Editing a nanobody against a Corynebacterium 5-formyltetrahydrofolate cyclo-ligase

The target, a Corynebacterium 5-formyltetrahydrofolate cyclo-ligase, has this sequence: MVMQPDSANPAAQKSQQRADFSARRKAMSPADRDTANRAILAYVEQLLHSTQAQRVAAYVPGALEPGGPELVEFLHQRCAELWLPCCLPKGVLQWGQYASPATLRPGRYNIPEPPAPYYPSSILEELDLIFVPALAASAKGIRLGKGAGFYDRALEGITTATALLLFQHEYPQDIATEAHDAGCDWTITPDKLWPNECRIFLP

The starting nanobody, numbered sequentially rather than by an antibody scheme, is: QVQLVESGGGLVQPGRSLRLSCAASGYTVSFLRNAWYRQAPGKQRELVASIGPAGTTEYADSVKGRFTISRDNGKNTVYLQMNSLKPEDTAVYYCNVRGKGYWGQGTQVTVSS

In silico complex, binder last:
């Protein structure tokens, strides 16, 4: 039996999915989260090696986010350049290079941010790989974000390869999608590095 | 670091076939999206075909059913099989890796009687 009366309201579906996945992340034990994050980082290393990525963008994981507290230093030690986001009003991201933990500053949304100088998201086109935050994703790499639209705006027109980091239960999922949605290229879960079925010819 | 070297172009008669090769180095072809573009004289470069890490392929409408993109992971090479060639397929063909933004030097394909 398929209940479809509210399926025509994608915003409400996304809001409920965000709440559900956020709650499951809060319910994970610290030990399970640590184990999952170690497995995720092993696949991050495999992806860096196979793409020969040297100039990388990523996010700074919150306490409950996949990738964990070691992600930024893990990437920094393995890449020539690491770029991290800075949040501006109206869902706009800028980017600065990461140098060390001591140079991170509190950001607009209590996310540590890199020091100046900052560059617009067009800098992402010059990079090798972008790690993108999400709460869940479909097999086509269409992600469920936190709803503010930061990465939707930042990735517009960007062709650089993208990878999602997710916990096991967050992929693959049915995500409400728009006809023009483009997916990320890769999803990493604790048990696999998944190539997504994404497209580049948009309707 | 990343290098893409196209080969296999040439002069052929309408209705014939050619197979283009793109030898890649500096990455593993199955880990990034690879594409073929073409540019005819006086025109903008257009996407012809692409193949992603999952093996998903896409084609421009003008070449569907005639062209096939593929890859050989052992040789780290991407191919474009071009069948039933028409004069309007005449162009320089470029290999591209979208995740890195790199382009090959191009190989000329000329279809004429």
């Amino acid at each position: 039996m398929v209940m479809q009366p509210d399926s025509a309201n994608p915003a409400a579906q996304k809001s409920q999915q965000r709440a559900d996945f956020s709650a499951r992340r809060k319910a994970m034990s610290p030990a399970d989260r640590d184990t999952a994050n170690r497995a995720i980082l092993a696949y991050v290393e495999q992806l860096l090696h196979s793409t020969q990525a040297q100039r990388v963008a990523a996010y700074v994981p919150g306490a409950l986010e996949p990738g964990g507290p070691e992600l930024v230093e893990f990437l920094h030690q393995r890449c020539a350049e690491l770029w991290l986001p800075c949040c501006l009003p109206k869902g706009v991201l800028q980017w600065g290079q990461y140098a060390s933990p001591a140079t991170l500053r509190p950001g607009r949304y209590n996310i540590p941010e890199p020091p100046a100088p900052y560059y617009p998201s067009s800098i992402l086109e010059e990079l090798d790989l972008i790690f993108v935050p999400a709460l869940a994703a479909s097999a086509k790499g269409i992600r469920l974000g936190k709803g503010a639209g930061f990465y939707d705006r930042a990735l517009e027109g960007i062709t650089t390869a993208t990878a999602l980091l997710l916990f096991q239960h967050e992929y693959p999922q049915d995500i409400a999608t728009e006809a023009h949605d483009a997916g990320c290229d890769w999803t990493i879960t604790p048990d696999k590095l998944w190539p997504n079925e994404c497209r580049i010819f948009l309707p | 670091q990343v290098q893409l070297v196209e080969s296999g172009g040439g002069l052929v008669q309408p209705g014939r076939s050619l197979r283009l090769s793109c030898a890649a180095s500096g990455y593993t072809v199955s880990f990034l999206r690879n594409a073929w573009y073409r540019q005819a004289p006086g025109k903008q470069r257009e996407l012809v075909a692409s193949i992603g890490p999952a093996g998903t392929t896409e084609y421009a409408d003008s070449v569907k059913g005639r062209f096939t993109i593929s890859r050989d992971n052992g040789k780290n090479t991407v191919y474009l099989q071009m069948n039933s060639l028409k004069p309007e397929d005449t162009a320089v063909y470029y290999c591209n890796v979208r995740g890195k933004g790199y382009w090959g030097q191009g190989t000329q394909v000329t279809v004429s009687s």

The site includes a target helix (L47, S50, T51), strand residues W186 and P195, and loops carrying D128, T159 and E197 to F201. The binder's CDR1 meets the helix and W186, CDR2 lies along P195 to F201, and CDR3 reaches D128 and T159. All structures and changes in binding here are computed, not measured.

Trial 1. G to Y at position 26 with R to K at position 33 ranks far worse. In CDR1, G26 grazed target T51 and Q52, while R33 hydrogen-bonded to the backbone of target C198 and lay against I200. The variant cannot be placed reliably, and either added bulk or lysine's shorter reach could be responsible.

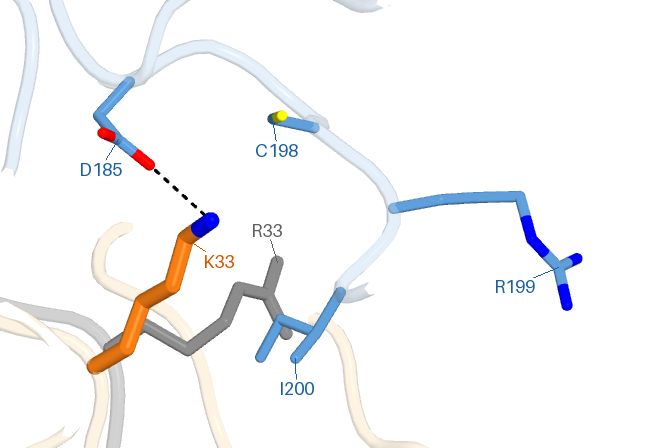
R to K at position 33 near target D185, C198, R199 and I200, with the old side chain gray, the new one orange and target residues blue. Dashes in these pictures mark polar contacts in a single prediction; the description keeps to bonds found in a majority of the models.

Trial 2. With E to Y at position 58 and R to S at position 98, the design ranks worse. E58, in CDR2, lay along target R199 to F201 and hydrogen-bonded to the backbone there; tyrosine finds no lasting contact. In CDR3, R98 rested against target T159 and I200, whereas serine only brushes T159. Both losses may matter.

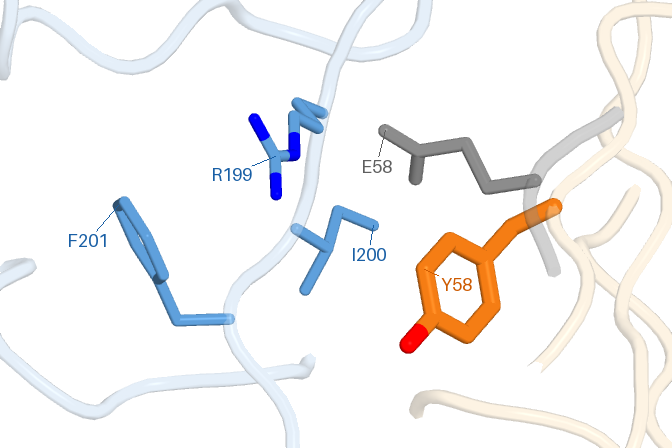
E to Y at position 58, beside target R199, I200 and F201.

Trial 3. Y to R at position 59 plus K to R at position 100 ranks better, and both are carried forward. Neither residue at 59 engages the target consistently. R100 keeps the salt bridge to target D128 and the hydrogen bond to T51's backbone, trading Q52's backbone for D128's. Binder G99 gains a backbone hydrogen bond to target T159. Arginine's broad, donor-rich tip plausibly helps, though the edits are not separated.

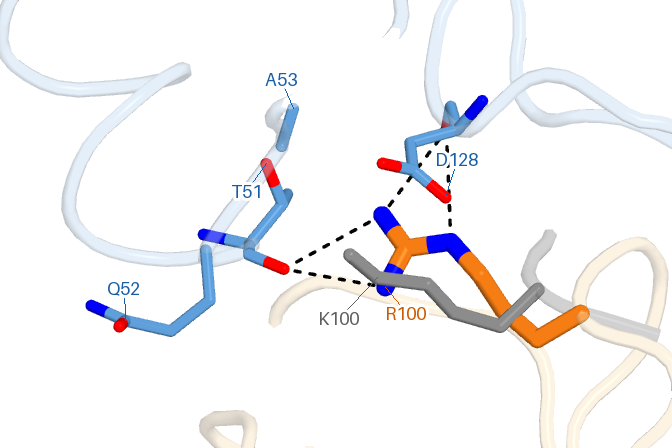
K to R at position 100, among target T51, Q52, A53 and D128.

Trial 4. S to T at position 30 ranks worse. Both CDR1 side chains merely skim target W186, and binder E58 even gains a salt bridge to target R199. The contacts do not explain the decline.

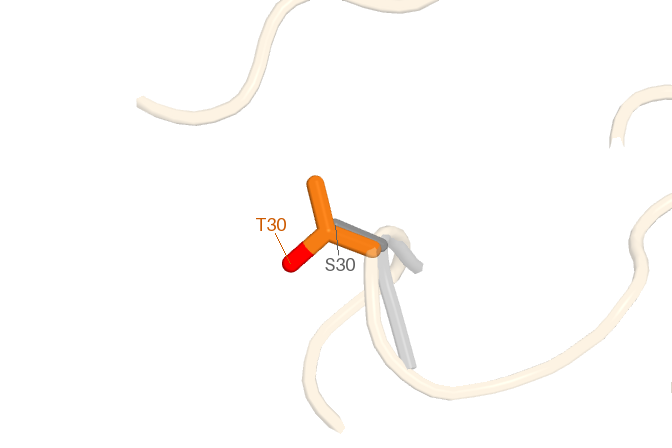
S to T at position 30, with no target residue close enough to draw.

Trial 5. Changing G to I at position 99 makes the design rank far worse. The glycine's backbone hydrogen-bonded to target T159; with isoleucine, no dependable complex emerges. This part of CDR3 probably needs glycine's small size or backbone freedom.

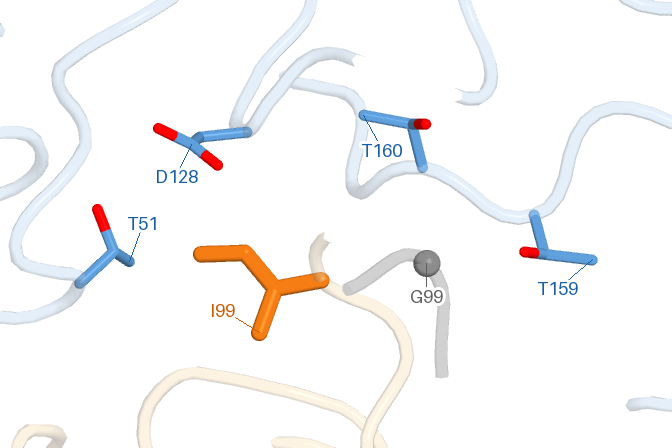
G to I at position 99, laid onto the earlier pose near target T51, D128, T159 and T160.

Trial 6. R to Y at position 33 with R to A at position 100 ranks far worse. R33 bonded to target C198's backbone and R100 paired with target D128. Neither replacement is charged, and alanine has no side-chain donors. The binder's placement becomes uncertain, and either edit could be the cause.

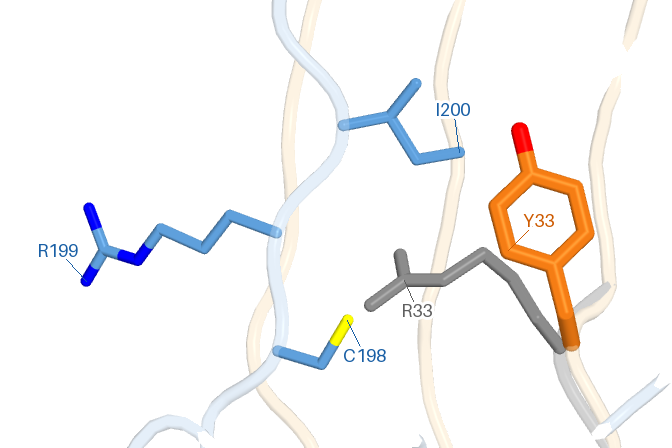
R to Y at position 33, laid onto the earlier pose near target C198, R199 and I200.

Trial 7. T to V at position 28 ranks better and joins the best design so far. The backbone hydrogen bond to target S50 survives, and valine now nestles against that residue. Replacing a hydroxyl with a methyl likely improves the fit to the helix. The salt bridge from binder E58 to target R199 also appears, but it accompanied a decline in trial 4.

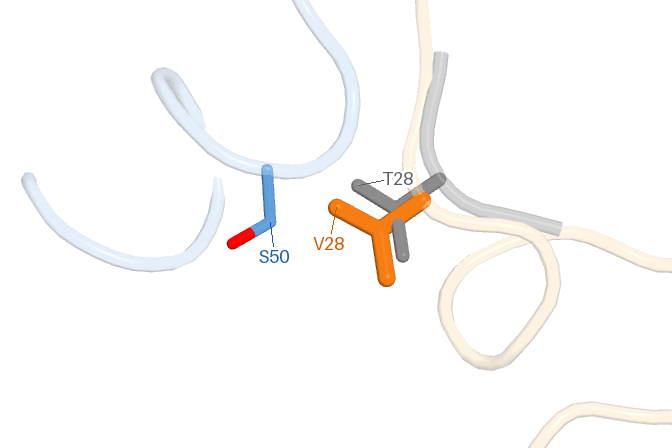
T to V at position 28, beside target S50.

Trial 8. Together, N to H at position 34, S to M at position 50 and P to V at position 53 rank better, and all are kept. Position 34 stays out of steady contact. In CDR2, M50 extends serine's contact with target I200 to L202, and V53 extends proline's contact with target W186 to D185 and P195. Binder R33 leaves target C198 and I200 for a salt bridge with D185 and a hydrogen bond to T159's backbone. Binder T56 gains target I200 as binder L47 loses it. Wider nonpolar coverage and the new charge pair probably help, but no edit can be credited alone.

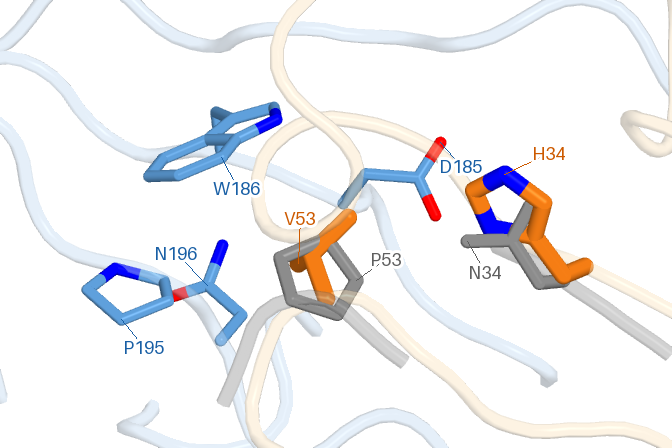
P to V at position 53 and N to H at position 34, with target D185, W186, P195 and N196.

Trial 9. The combination of R to L at position 33, E to W at position 58 and G to R at position 99 ranks far worse. No trustworthy placement results. Leucine cannot replace R33's salt bridge to target D185, tryptophan adds bulk where E58 met target I200 and L202, and arginine may crowd the spot beside target T159 and T160. Any of these could suffice.

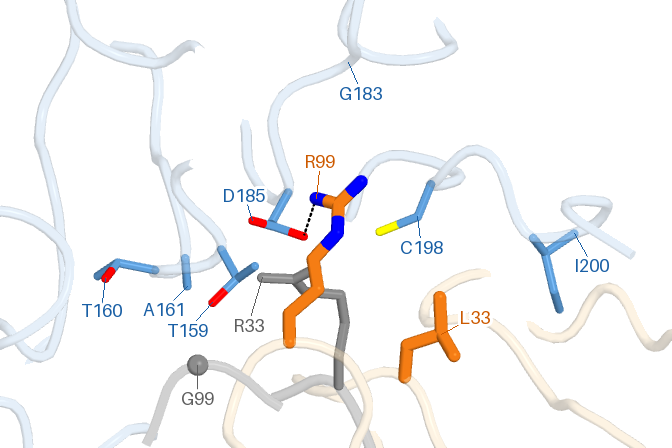
G to R at position 99 and R to L at position 33, near target T159, A161, D185 and I200.

Trial 10. G to R at position 26, S to Q at position 30 and G to S at position 52 together rank far worse. Positions 26 and 30 still only graze target Q52 and W186. S52 presses closer to target I200, but binder T56 loses that residue, and binder F31 loses target L47 and T51. A looser hold on the helix may explain the drop.

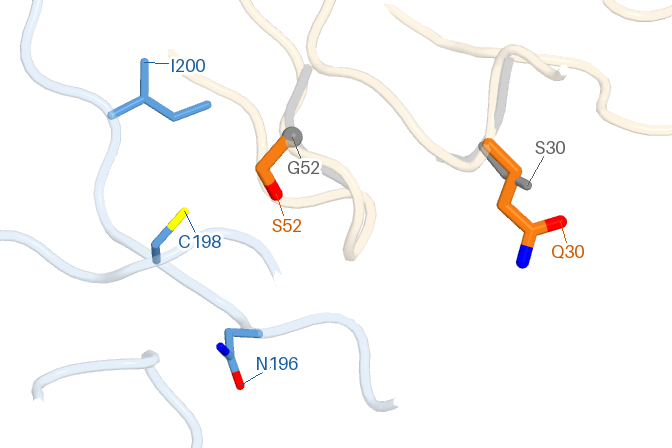
G to S at position 52 and S to Q at position 30, with target N196, C198 and I200.

Trial 11. With R to P at position 100, the design ranks worse. Proline still touches target D128, but the salt bridge and the hydrogen bonds to the T51 and D128 backbones vanish. Shape alone seems a poor substitute for charge and donors here.

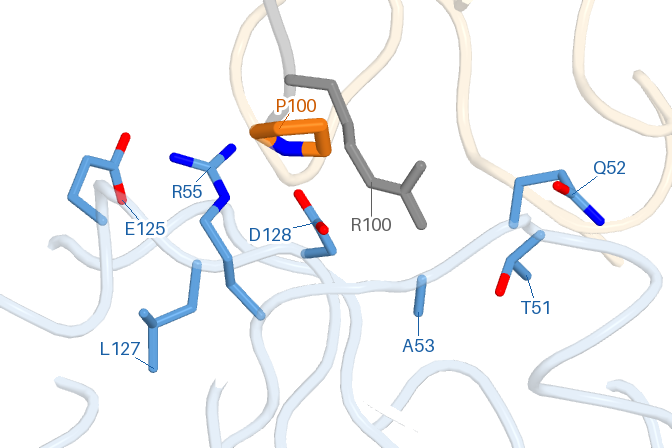
R to P at position 100, near target T51, Q52, L127 and D128.

Trial 12. R to E at position 33 with R to S at position 98 ranks far worse. The complex is too uncertain to read. Glutamate would put a negative charge near target D185, and serine shortens the side chain that lay against target T159. Repulsion is plausible, although S98 also featured in trial 2's decline.

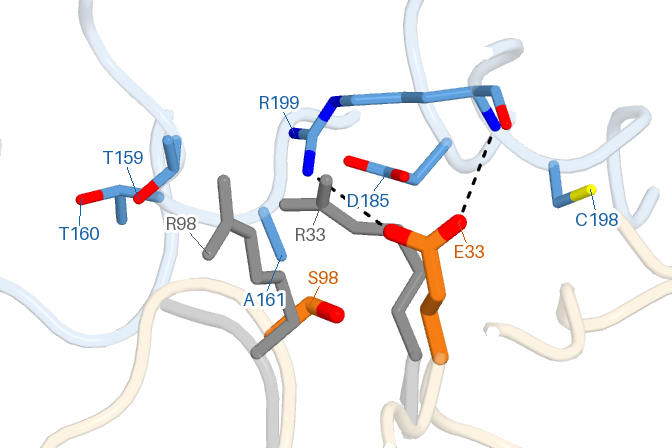
R to E at position 33 and R to S at position 98, near target T159, T160, A161 and D185.

Trial 13. T to S at position 56, R to Y at position 59 and G to V at position 99 rank far worse as a set. S56 swaps contact with target I200 for a hydrogen bond to C198's backbone, and Y59 loses a faint touch on target L202. V99 leans on target T159, while neighboring R100 loses its hydrogen bonds to the T51 and D128 backbones. Given trial 5, a branched residue at 99 may disturb CDR3.

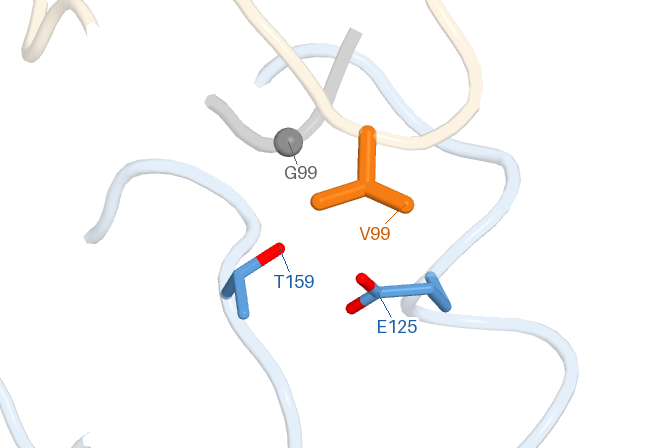
G to V at position 99 near target E125 and T159, with the old binder laid onto the new pose.

Trial 14. Y to W at position 102 ranks about the same and is not kept. The larger CDR3 ring reaches target Q52, where tyrosine had no steady partner, but this added contact appears to be worth little.

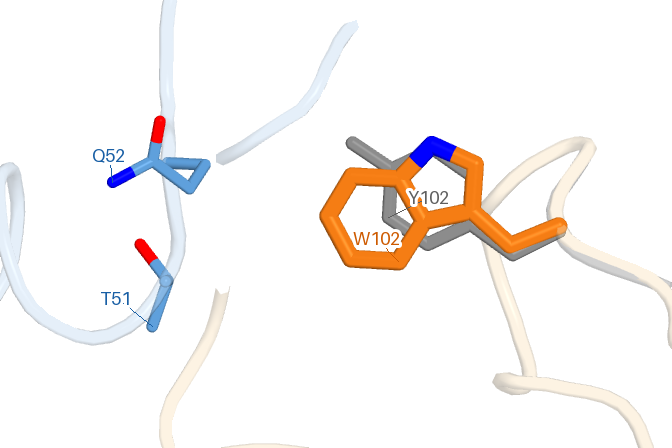
Y to W at position 102, beside target T51 and Q52.

Trial 15. R to K at position 98 plus R to K at position 100 ranks worse. K98 only brushes target T159. K100 keeps the salt bridge to target D128, but bonds to Q52's backbone instead of D128's and no longer lies snugly against T51 and D128. Both charges are preserved, so arginine's shape probably matters at one or both positions.

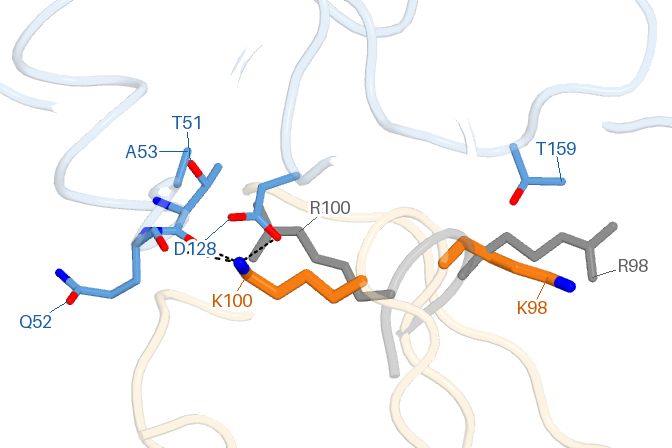
R to K at positions 98 and 100, with target T51, Q52, D128 and T159.

Trial 16. A to L at position 54 ranks far worse. Leucine adds target N196 to alanine's contacts with P195 and E197. Other contacts form too, but binder V53 loses target P195, F31 loses target L193, and R33 loses its hydrogen bond to target T159. The larger side chain seems to lever the binder out of position.

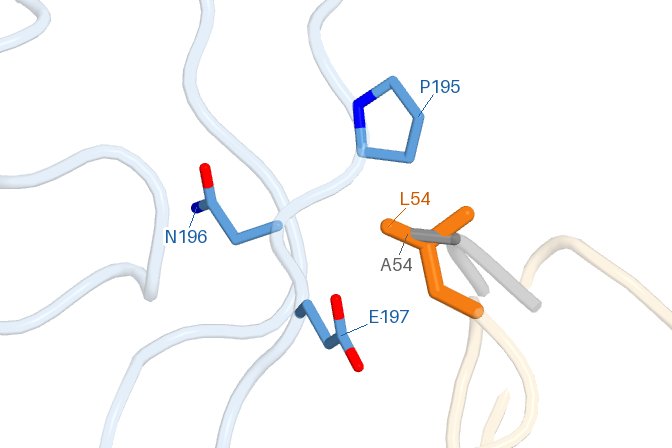
A to L at position 54, beside target P195, N196 and E197.

Trial 17. After I to V at position 51, the design ranks about the same, and isoleucine stays. Either CDR2 residue only skims target I200, so removing a carbon changes little at the interface.

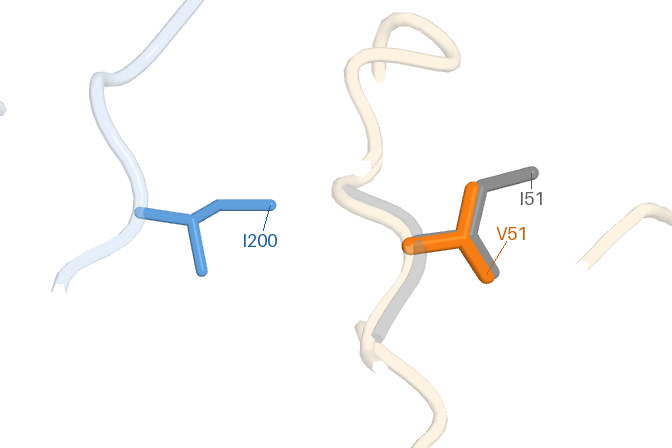
I to V at position 51, near target I200.

The overall best design comes from trial 8 and carries V28, H34, M50, V53, R59 and R100. It ranks far better than the start, with a confidently predicted interface.

Its sequence is: QVQLVESGGGLVQPGRSLRLSCAASGYVVSFLRHAWYRQAPGKQRELVAMIGVAGTTERADSVKGRFTISRDNGKNTVYLQMNSLKPEDTAVYYCNVRGRGYWGQGTQVTVSS

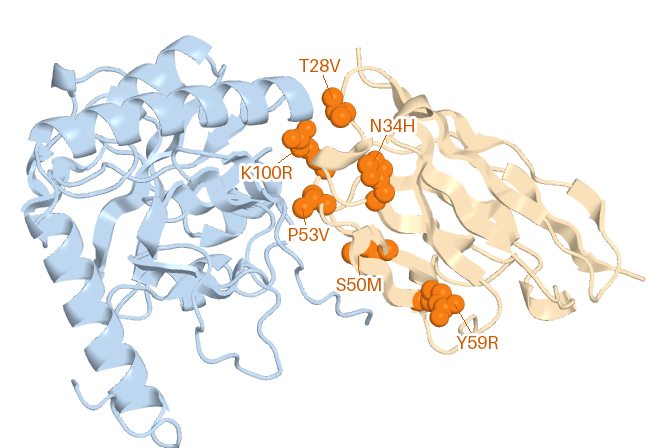
The final complex, with the target pale blue, the binder pale orange and side chains that differ from the start as orange spheres.

The predictions favor nonpolar coverage flanked by charge pairs. Binder V28, F31 and L32 cover the target helix, with the aromatic F31 also reaching W186 and L193, although positions 31 and 32 were never varied. Hydrophobic M50 and V53, introduced together, lie against target I200 and L202 and against W186 and P195, respectively. Arginines at binder positions 33 and 100 meet target D185 and D128 while bonding to nearby backbone, and R98 rests against target T159. Every variant replacing one of these arginines ranks worse, though only position 100 was changed alone.

The clearest things to avoid are larger side chains in place of binder A54 and G99, and losing the charge and donors at position 100. Even threonine in place of binder S30 is disfavored. An added contact does not by itself improve predicted binding, especially when it displaces those already there.